# Minibinder design against a bacterial DUF3037 domain-containing protein

Target sequence: MANIDIYKQYFEADCVYNNVERKGVVVWLNAESECGTIRYEVGVSFFPHRDKEDFGISYDACLQKELVKTQGRRSKKRDAEYLSQVQNIANQLAESLNAKIFWDKPLTQAQYG

Starting binder sequence: HRALFEEFEADFREKAREFIEELRRVPPGERDAFRKRFFAEFERRWAARGMPRRMLRIAEGELIYFQRLYQ

Computed backbone of the complex, before any changes:
Amino acid sequence: MANIDIYKQYFEADCVYNNVERKGVVVWLNAESECGTIRYEVGVSFFPHRDKEDFGISYDACLQKELVKTQGRRSKKRDAEYLSQVQNIANQLAESLNAKIFWDKPLTQAQYG
Amino acid sequence: HRALFEEFEADFREKAREFIEELRRVPPGERDAFRKRFFAEFERRWAARGMPRRMLRIAEGELIYFQRLYQ
Repeated sequence: MANIDIYKQYFEADCVYNNVERKGVVVWLNAESECGTIRYEVGVSFFPHRDKEDFGISYDACLQKELVKTQGRRSKKRDAEYLSQVQNIANQLAESLNAKIFWDKPLTQAQYG
Repeated sequence: HRALFEEFEADFREKAREFIEELRRVPPGERDAFRKRFFAEFERRWAARGMPRRMLRIAEGELIYFQRLYQ
């Protein structure tokens, strides 16, 4: 039903996956309503460095984790609660790829509501 | 299936290149809003054709990455 990225932001990264260097990551927090339940999910996408005019899509270093699926609706309090967990969860996902995220910007909801 | 995804990837490549070319003419403070409008049009077309939400999310992430890479 309703699906929204509450937070979505680029950070510098250090990742080598499948022998491909990836110097950037997009980190997100997503909320989705399904039949009276709300689901919050954190994800990371580590994108390969590309040559000029190489505008392809890479799917293979993209990970996510469901934080919660519970009864009720999205709320500002819930959004803030789960946003406070994004950095820790994103680091856990990065660790599984032997990757590092450089957290040079604060995490704020302002960009996505 | 595979033919749909190949068409998607080809269209994304073309649109991402157009996005970066147009971005240079957008004032810096308006670039995030421009990206969102540009991608919303792409997203509507492919959602209407049944492209999975995960693929559309990854594509938007790629466009965000390209914006930062090419400024």

All structures and changes in binding here are computed predictions, not measurements.

Trial 1. The swap R53I in the starting binder, which is the first template, is predicted to be very harmful. R53, on helix 3, rests against target N3 and forms a salt bridge with target E32. Isoleucine has neither the charge nor the reach for that bridge. This may explain the loss, though the variant cannot be placed reliably on the target.

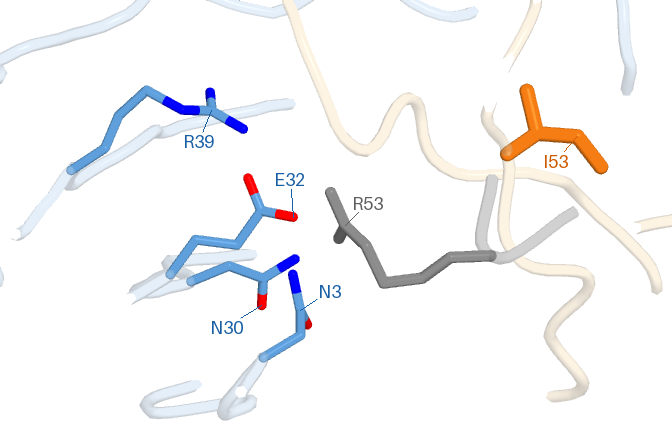
R53I near target N3, N30, E32 and R39, with the old side chain in gray, the new one in orange and target residues in blue. Only one of the repeated predictions is pictured each time, with dashes for its possible hydrogen bonds; a bond that most other predictions lack is treated as absent in the text.

Trial 2. Y65R, also on helix 3, is computed to be unfavorable. The template's tyrosine lies against target Y10, F47 and P48 and hydrogen bonds to the P48 backbone. The variant's binding mode is uncertain, but a flexible, charged arginine probably suits this ring-lined patch less well than tyrosine does.

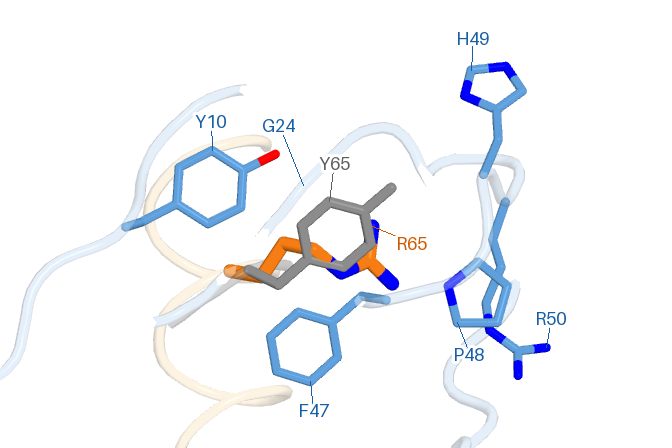
Y65R with target Y10, F47, P48 and R50.

Trial 3. Together, E9R, A16I and E62D are predicted to be very harmful. On helix 1, E9 hydrogen bonds to target Y59 and A16 touches target F55. On helix 3, E62 forms a salt bridge with target R50 and a hydrogen bond to the target's S58 backbone. Charge reversal, added bulk or shorter reach could each disturb these contacts, and no dependable complex emerges to tell them apart.

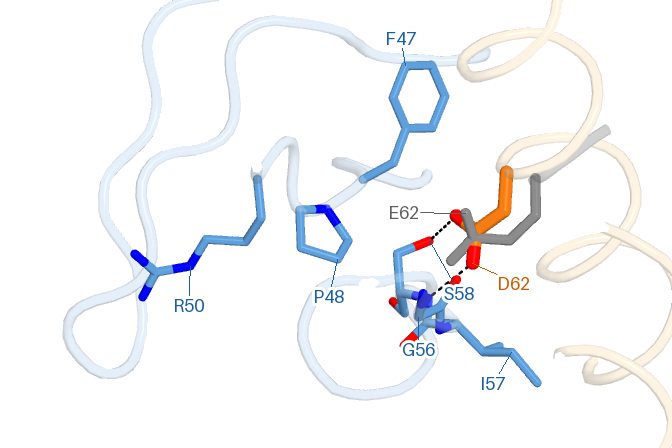
E62D with target F47, R50, I57 and S58.

Trial 4. The set A16E, E62D, Y65F and F66L is computed to be strongly unfavorable. It puts a charge where binder A16 meets target F55, shortens the acid facing target R50, removes the hydroxyl near the target's P48 backbone and takes away the ring against target R50 and F55. Any of these could matter, and the new contacts cannot be modelled with confidence.

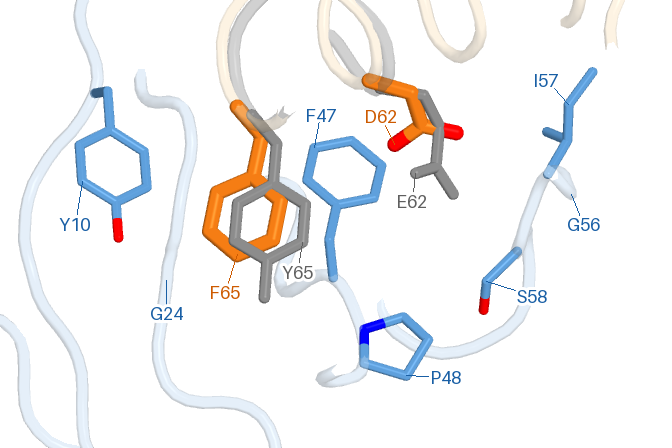
Y65F and E62D, laid onto the template's pose, with target Y10, F47, P48, I57 and S58.

Trial 5. R35Y, K36S and F66I are predicted to be harmful as a group. Both helix 2 positions lose touch with target Y112, which binder R35 only grazes to begin with. Binder I66 still meets target F55 but no longer target R50, and the salt bridge from binder R57 to target E41 disappears. The contacts gained elsewhere apparently do not make up for this.

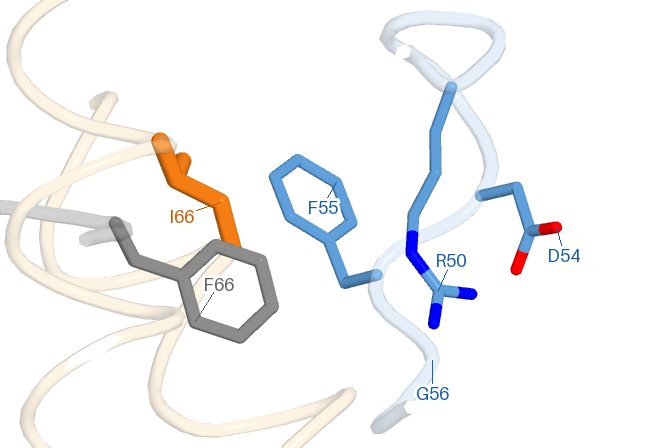
F66I with target R50, D54, F55 and G56.

Trial 6. E60Q is predicted to be harmless, with no clear gain, so the template stays. On helix 3, E60 forms a salt bridge with target K8 but also sits near the acidic target D5. Glutamine hydrogen bonds to the same lysine, and relief from the repulsion may offset the lost charge pair.

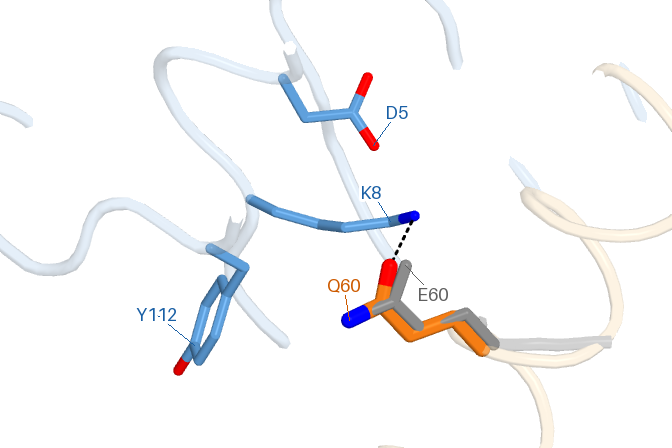
E60Q with target D5, K8 and Y112.

Trial 7. Combining F8L, E9Y, R53E and L69R is computed to be very unfavorable. In the template, F8 touches target I57, E9 bonds to target Y59, and L69 has no regular partner. The variant gives no trustworthy complex. An acid at binder position 53 could repel target E32, in keeping with trial 1, but that swap is not isolated here.

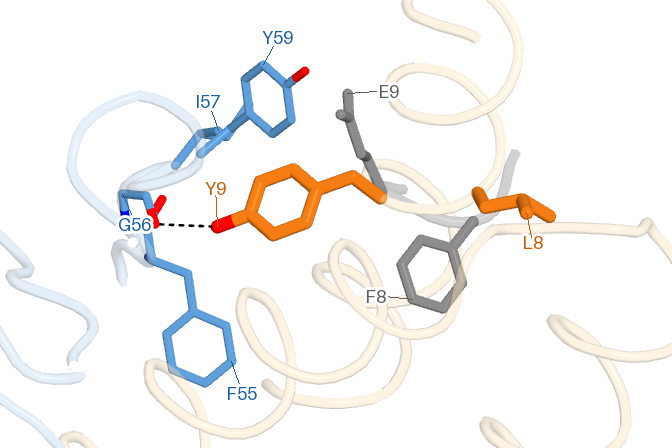
E9Y and F8L with target F55, G56, I57 and Y59.

Trial 8. Y70H, near the end of helix 3, is predicted to be helpful and enters the template. Tyrosine bonds to the backbone of target D51 and touches target F55, whereas histidine lies along target K52 and bonds to its backbone. Binder L69 now meets that lysine too, and binder F66 shifts from target R50 to target D54. The smaller ring may let the helix end settle better against this loop.

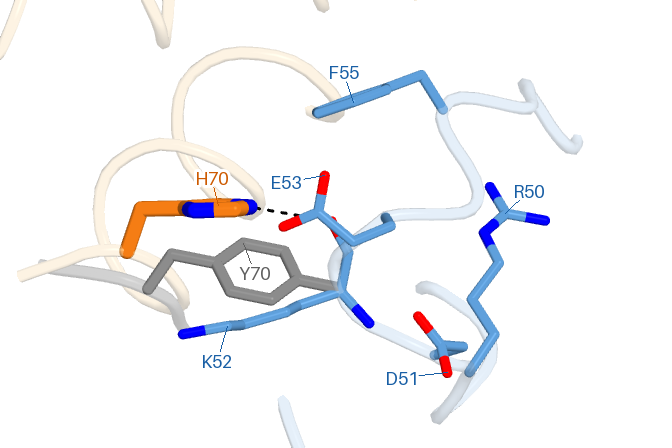
Y70H with target D51, K52 and F55.

Trial 9. K36R, G61N and E62N are computed to be favorable, and all three are carried forward. Where binder G61 hardly reaches the target's strands, N61 hydrogen bonds to target K8 and S45 and fits against target V26 and F47. Binder N62 trades the salt bridge with target R50 for a hydrogen bond and keeps the bond to the target's S58 backbone. Binder R36 retains target Y112 and adds target G113. Filling the space beside the glycine is a plausible source of the gain, though no swap is tested alone.

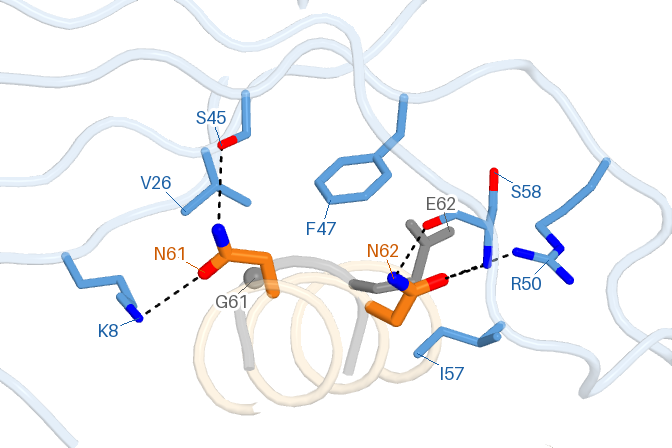
E62N and G61N with target K8, V26, S45, F47, R50 and S58.

Trial 10. With E9F, R17K and Y65E, the change is predicted to be very harmful. Binder F9 loses the hydrogen bond to target Y59, while binder K17 stays against target F55. Binder E65 gains a salt bridge with target R50 but gives up target Y10 and the bond to the target's P48 backbone. As in trial 2, a charged side chain seems a poor substitute for this tyrosine, although the other swaps may contribute.

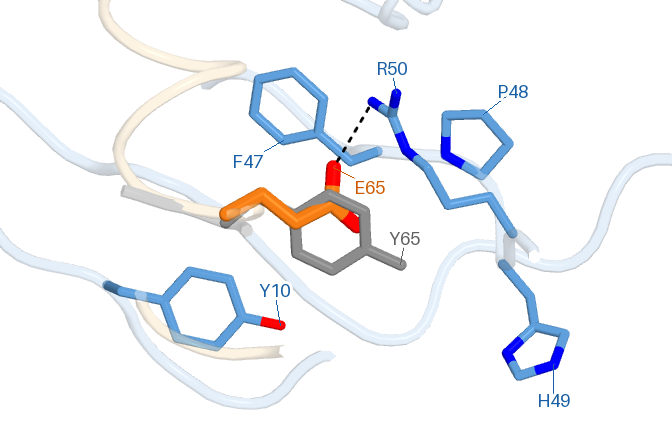
Y65E with target Y10, F47, P48 and R50.

Trial 11. F12Y, R13K, R36E and R57T together are computed to be strongly unfavorable. Binder Y12 keeps the contact with target I57, but the salt bridges from binder R13 to target D54 and from binder R57 to target D5 are gone. Binder E36 only skims target Y112 and G113. Removing several arginines that face an acidic target may account for the drop.

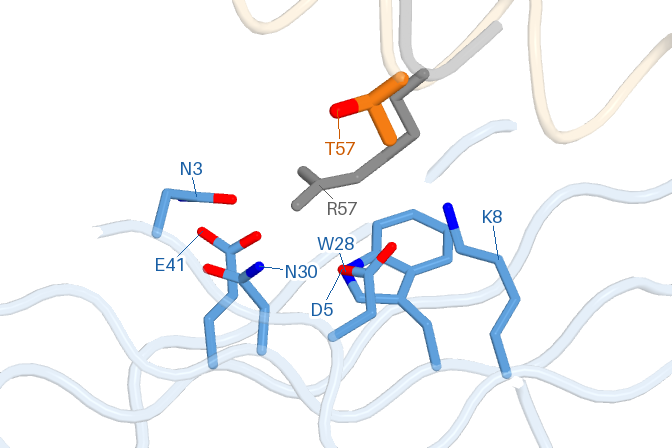
R57T with target D5, K8, W28 and E41.

Trial 12. P52S is predicted to be harmless and is not adopted. Neither proline nor serine, in the loop before helix 3, makes lasting contact with the target, which fits the lack of a clear change.

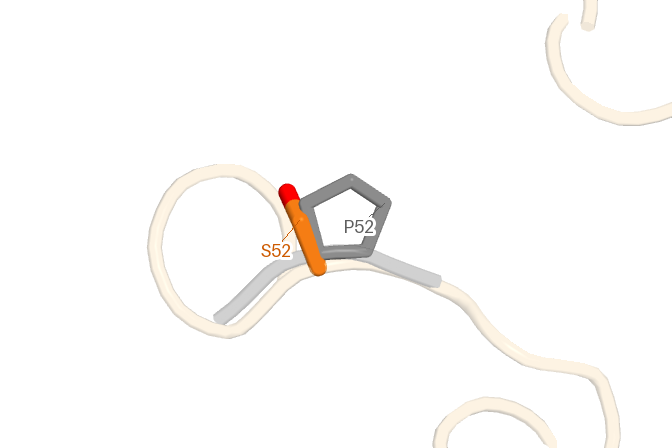
P52S, with no target residue close enough to draw.

Trial 13. The combination of E9I, A16R and R36W is predicted to be very harmful. Binder I9 loses target I57 and Y59, while binder W36 holds on to target Y112. Binder R16 forms a salt bridge with target D54, but binder positions 16, 17 and 20 all part from target F55. A long, charged side chain in place of alanine may break up the packing around that ring, at a cost the new bridge does not repay.

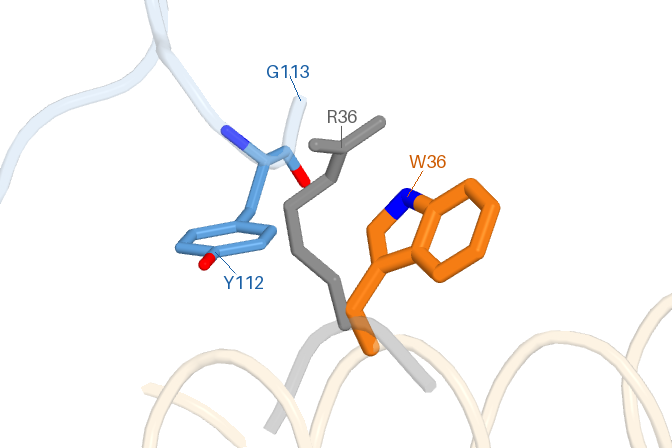
R36W with target Y112 and G113.

Trial 14. F12K, R36Y and N62Y are computed to be very unfavorable. Binder K12 adds a hydrogen bond to target Y59 but brings a charge beside the nonpolar target I57. Binder Y36 loses the backbone bond to target Y112. Binder Y62 bonds to the backbone of target F55 and G56 in place of the bonds to target R50 and S58, and binder Y65, F66 and L69 also lose target R50. The large ring may disturb the fit along this loop, though its share of the loss is unknown.

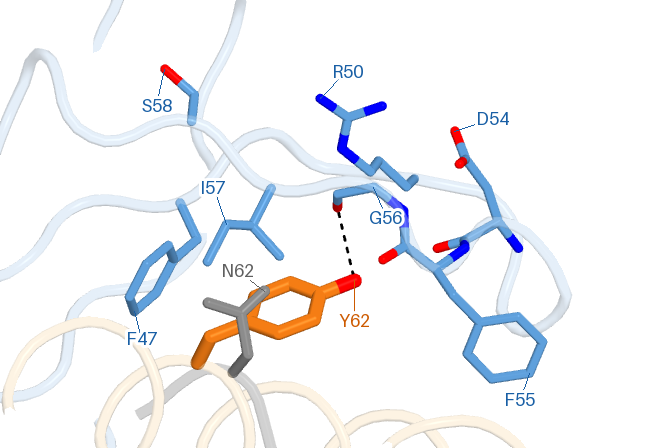
N62Y with target F47, R50, F55, G56 and I57.

Trial 15. E43R is computed to be neutral, leaving the template as it is. This helix 2 position has no regular target partner with either charge, which is probably why the reversal is tolerated.

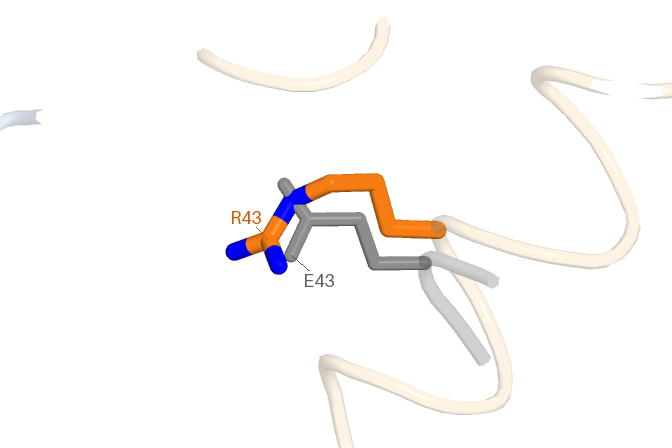
E43R, with no target residue near enough to show.

Trial 16. A33T, R36V, I58A and R68V are predicted to be harmless overall and are not kept. Binder position 33 stays out of contact. V36, A58 and V68 of the binder still reach target Y112, Y59 and Y10 respectively, so long side chains may be unnecessary there. The bond from binder N61 to target S45 is lost without a clear net cost.

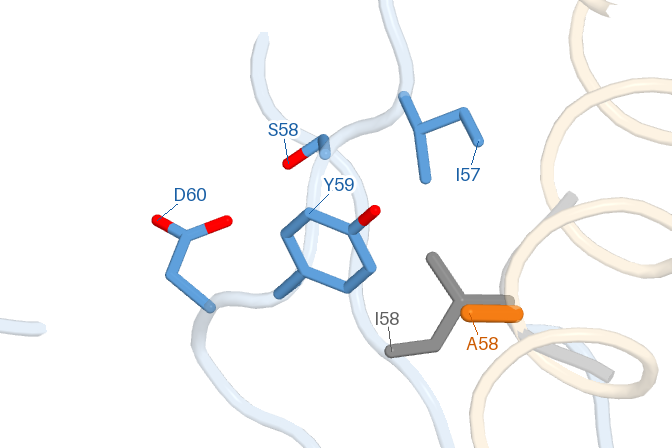
I58A with target I57, S58, Y59 and D60.

Trial 17. Making E9D, F12L, A16V and F66A at once is computed to be strongly unfavorable. The helix 1 positions still meet target Y59, I57 and F55. Binder A66 keeps target F55 but loses target R50 and D54, while binder R13 leaves target F55 and binder Y65 leaves target R50. Removing two aromatic rings may leave this target loop too thinly covered.

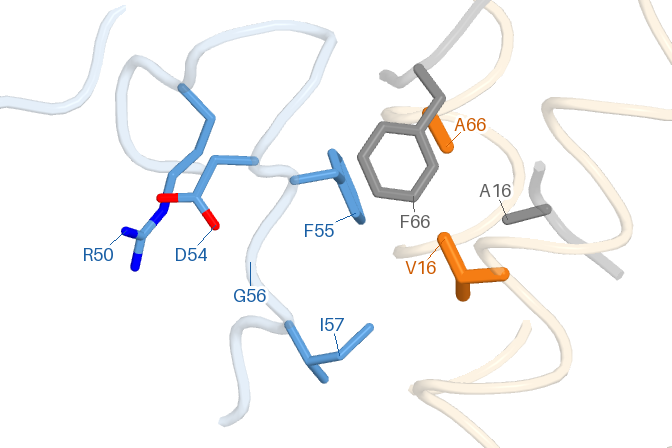
F66A and A16V with target R50, D54, F55 and I57.

Trial 18. E6R, E9A, P52S and R54E are predicted to be helpful, and all join the template. Binder R54 only brushes target D60, whereas E54 hydrogen bonds to target Q64. Binder A9 gives up the bond to target Y59, and binder F5 now lies against that ring, perhaps because alanine leaves room. Binder positions 6 and 52 remain off the interface. P52S alone is neutral in trial 12, so the gain probably lies among the other swaps.

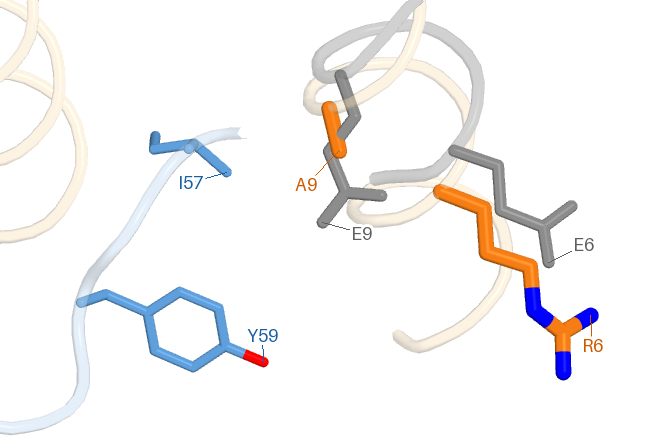
E9A and E6R with target I57 and Y59.

The trial 18 design is the best overall, carrying E6R, E9A, K36R, P52S, R54E, G61N, E62N and Y70H. It is predicted to bind far better than the starting binder, and its interface is modelled with confidence.

Final binder sequence: HRALFREFAADFREKAREFIEELRRVPPGERDAFRRRFFAEFERRWAARGMSREMLRIAENNLIYFQRLHQ

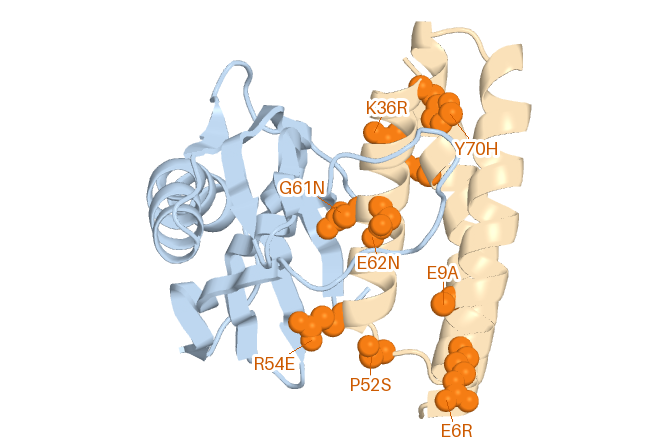
The final complex, with the target in pale blue, the binder in pale orange and side chains that differ from the start as orange spheres.

The predictions favor a binder whose helices 1 and 3 cover the target loop from R50 to Y59. On helix 1, this means aromatic F5, F8 and F12 against target Y59 and I57, and a small A16 among R13, R17 and I20 around target F55. On helix 3, it means Y65 against target Y10, F47 and the P48 backbone, an aromatic F66 against target R50 and F55, and H70 beside target K52.

Elsewhere on helix 3, the favored contacts are largely polar: a positive R53 for target E32, R57 for target D5 and W28, E54 for target Q64, and glutamate or glutamine at position 60 for target K8. Binder N61 and N62 offer compact amides to target K8, S45 and the S58 backbone. Single swaps support binder R53, Y65 and H70 and the choice at position 60, while the rest is inferred from contacts and grouped swaps.

The predictions argue against removing the positive charge at binder position 53 or putting a charge at 65. Less directly, they disfavor enlarging 16, placing a bulky ring at 62 and losing the rings at 12 and 66. Binder positions 43 and 52 tolerate the swaps tried. A new salt bridge appears to be a poor trade when it costs packing against the target's aromatic side chains.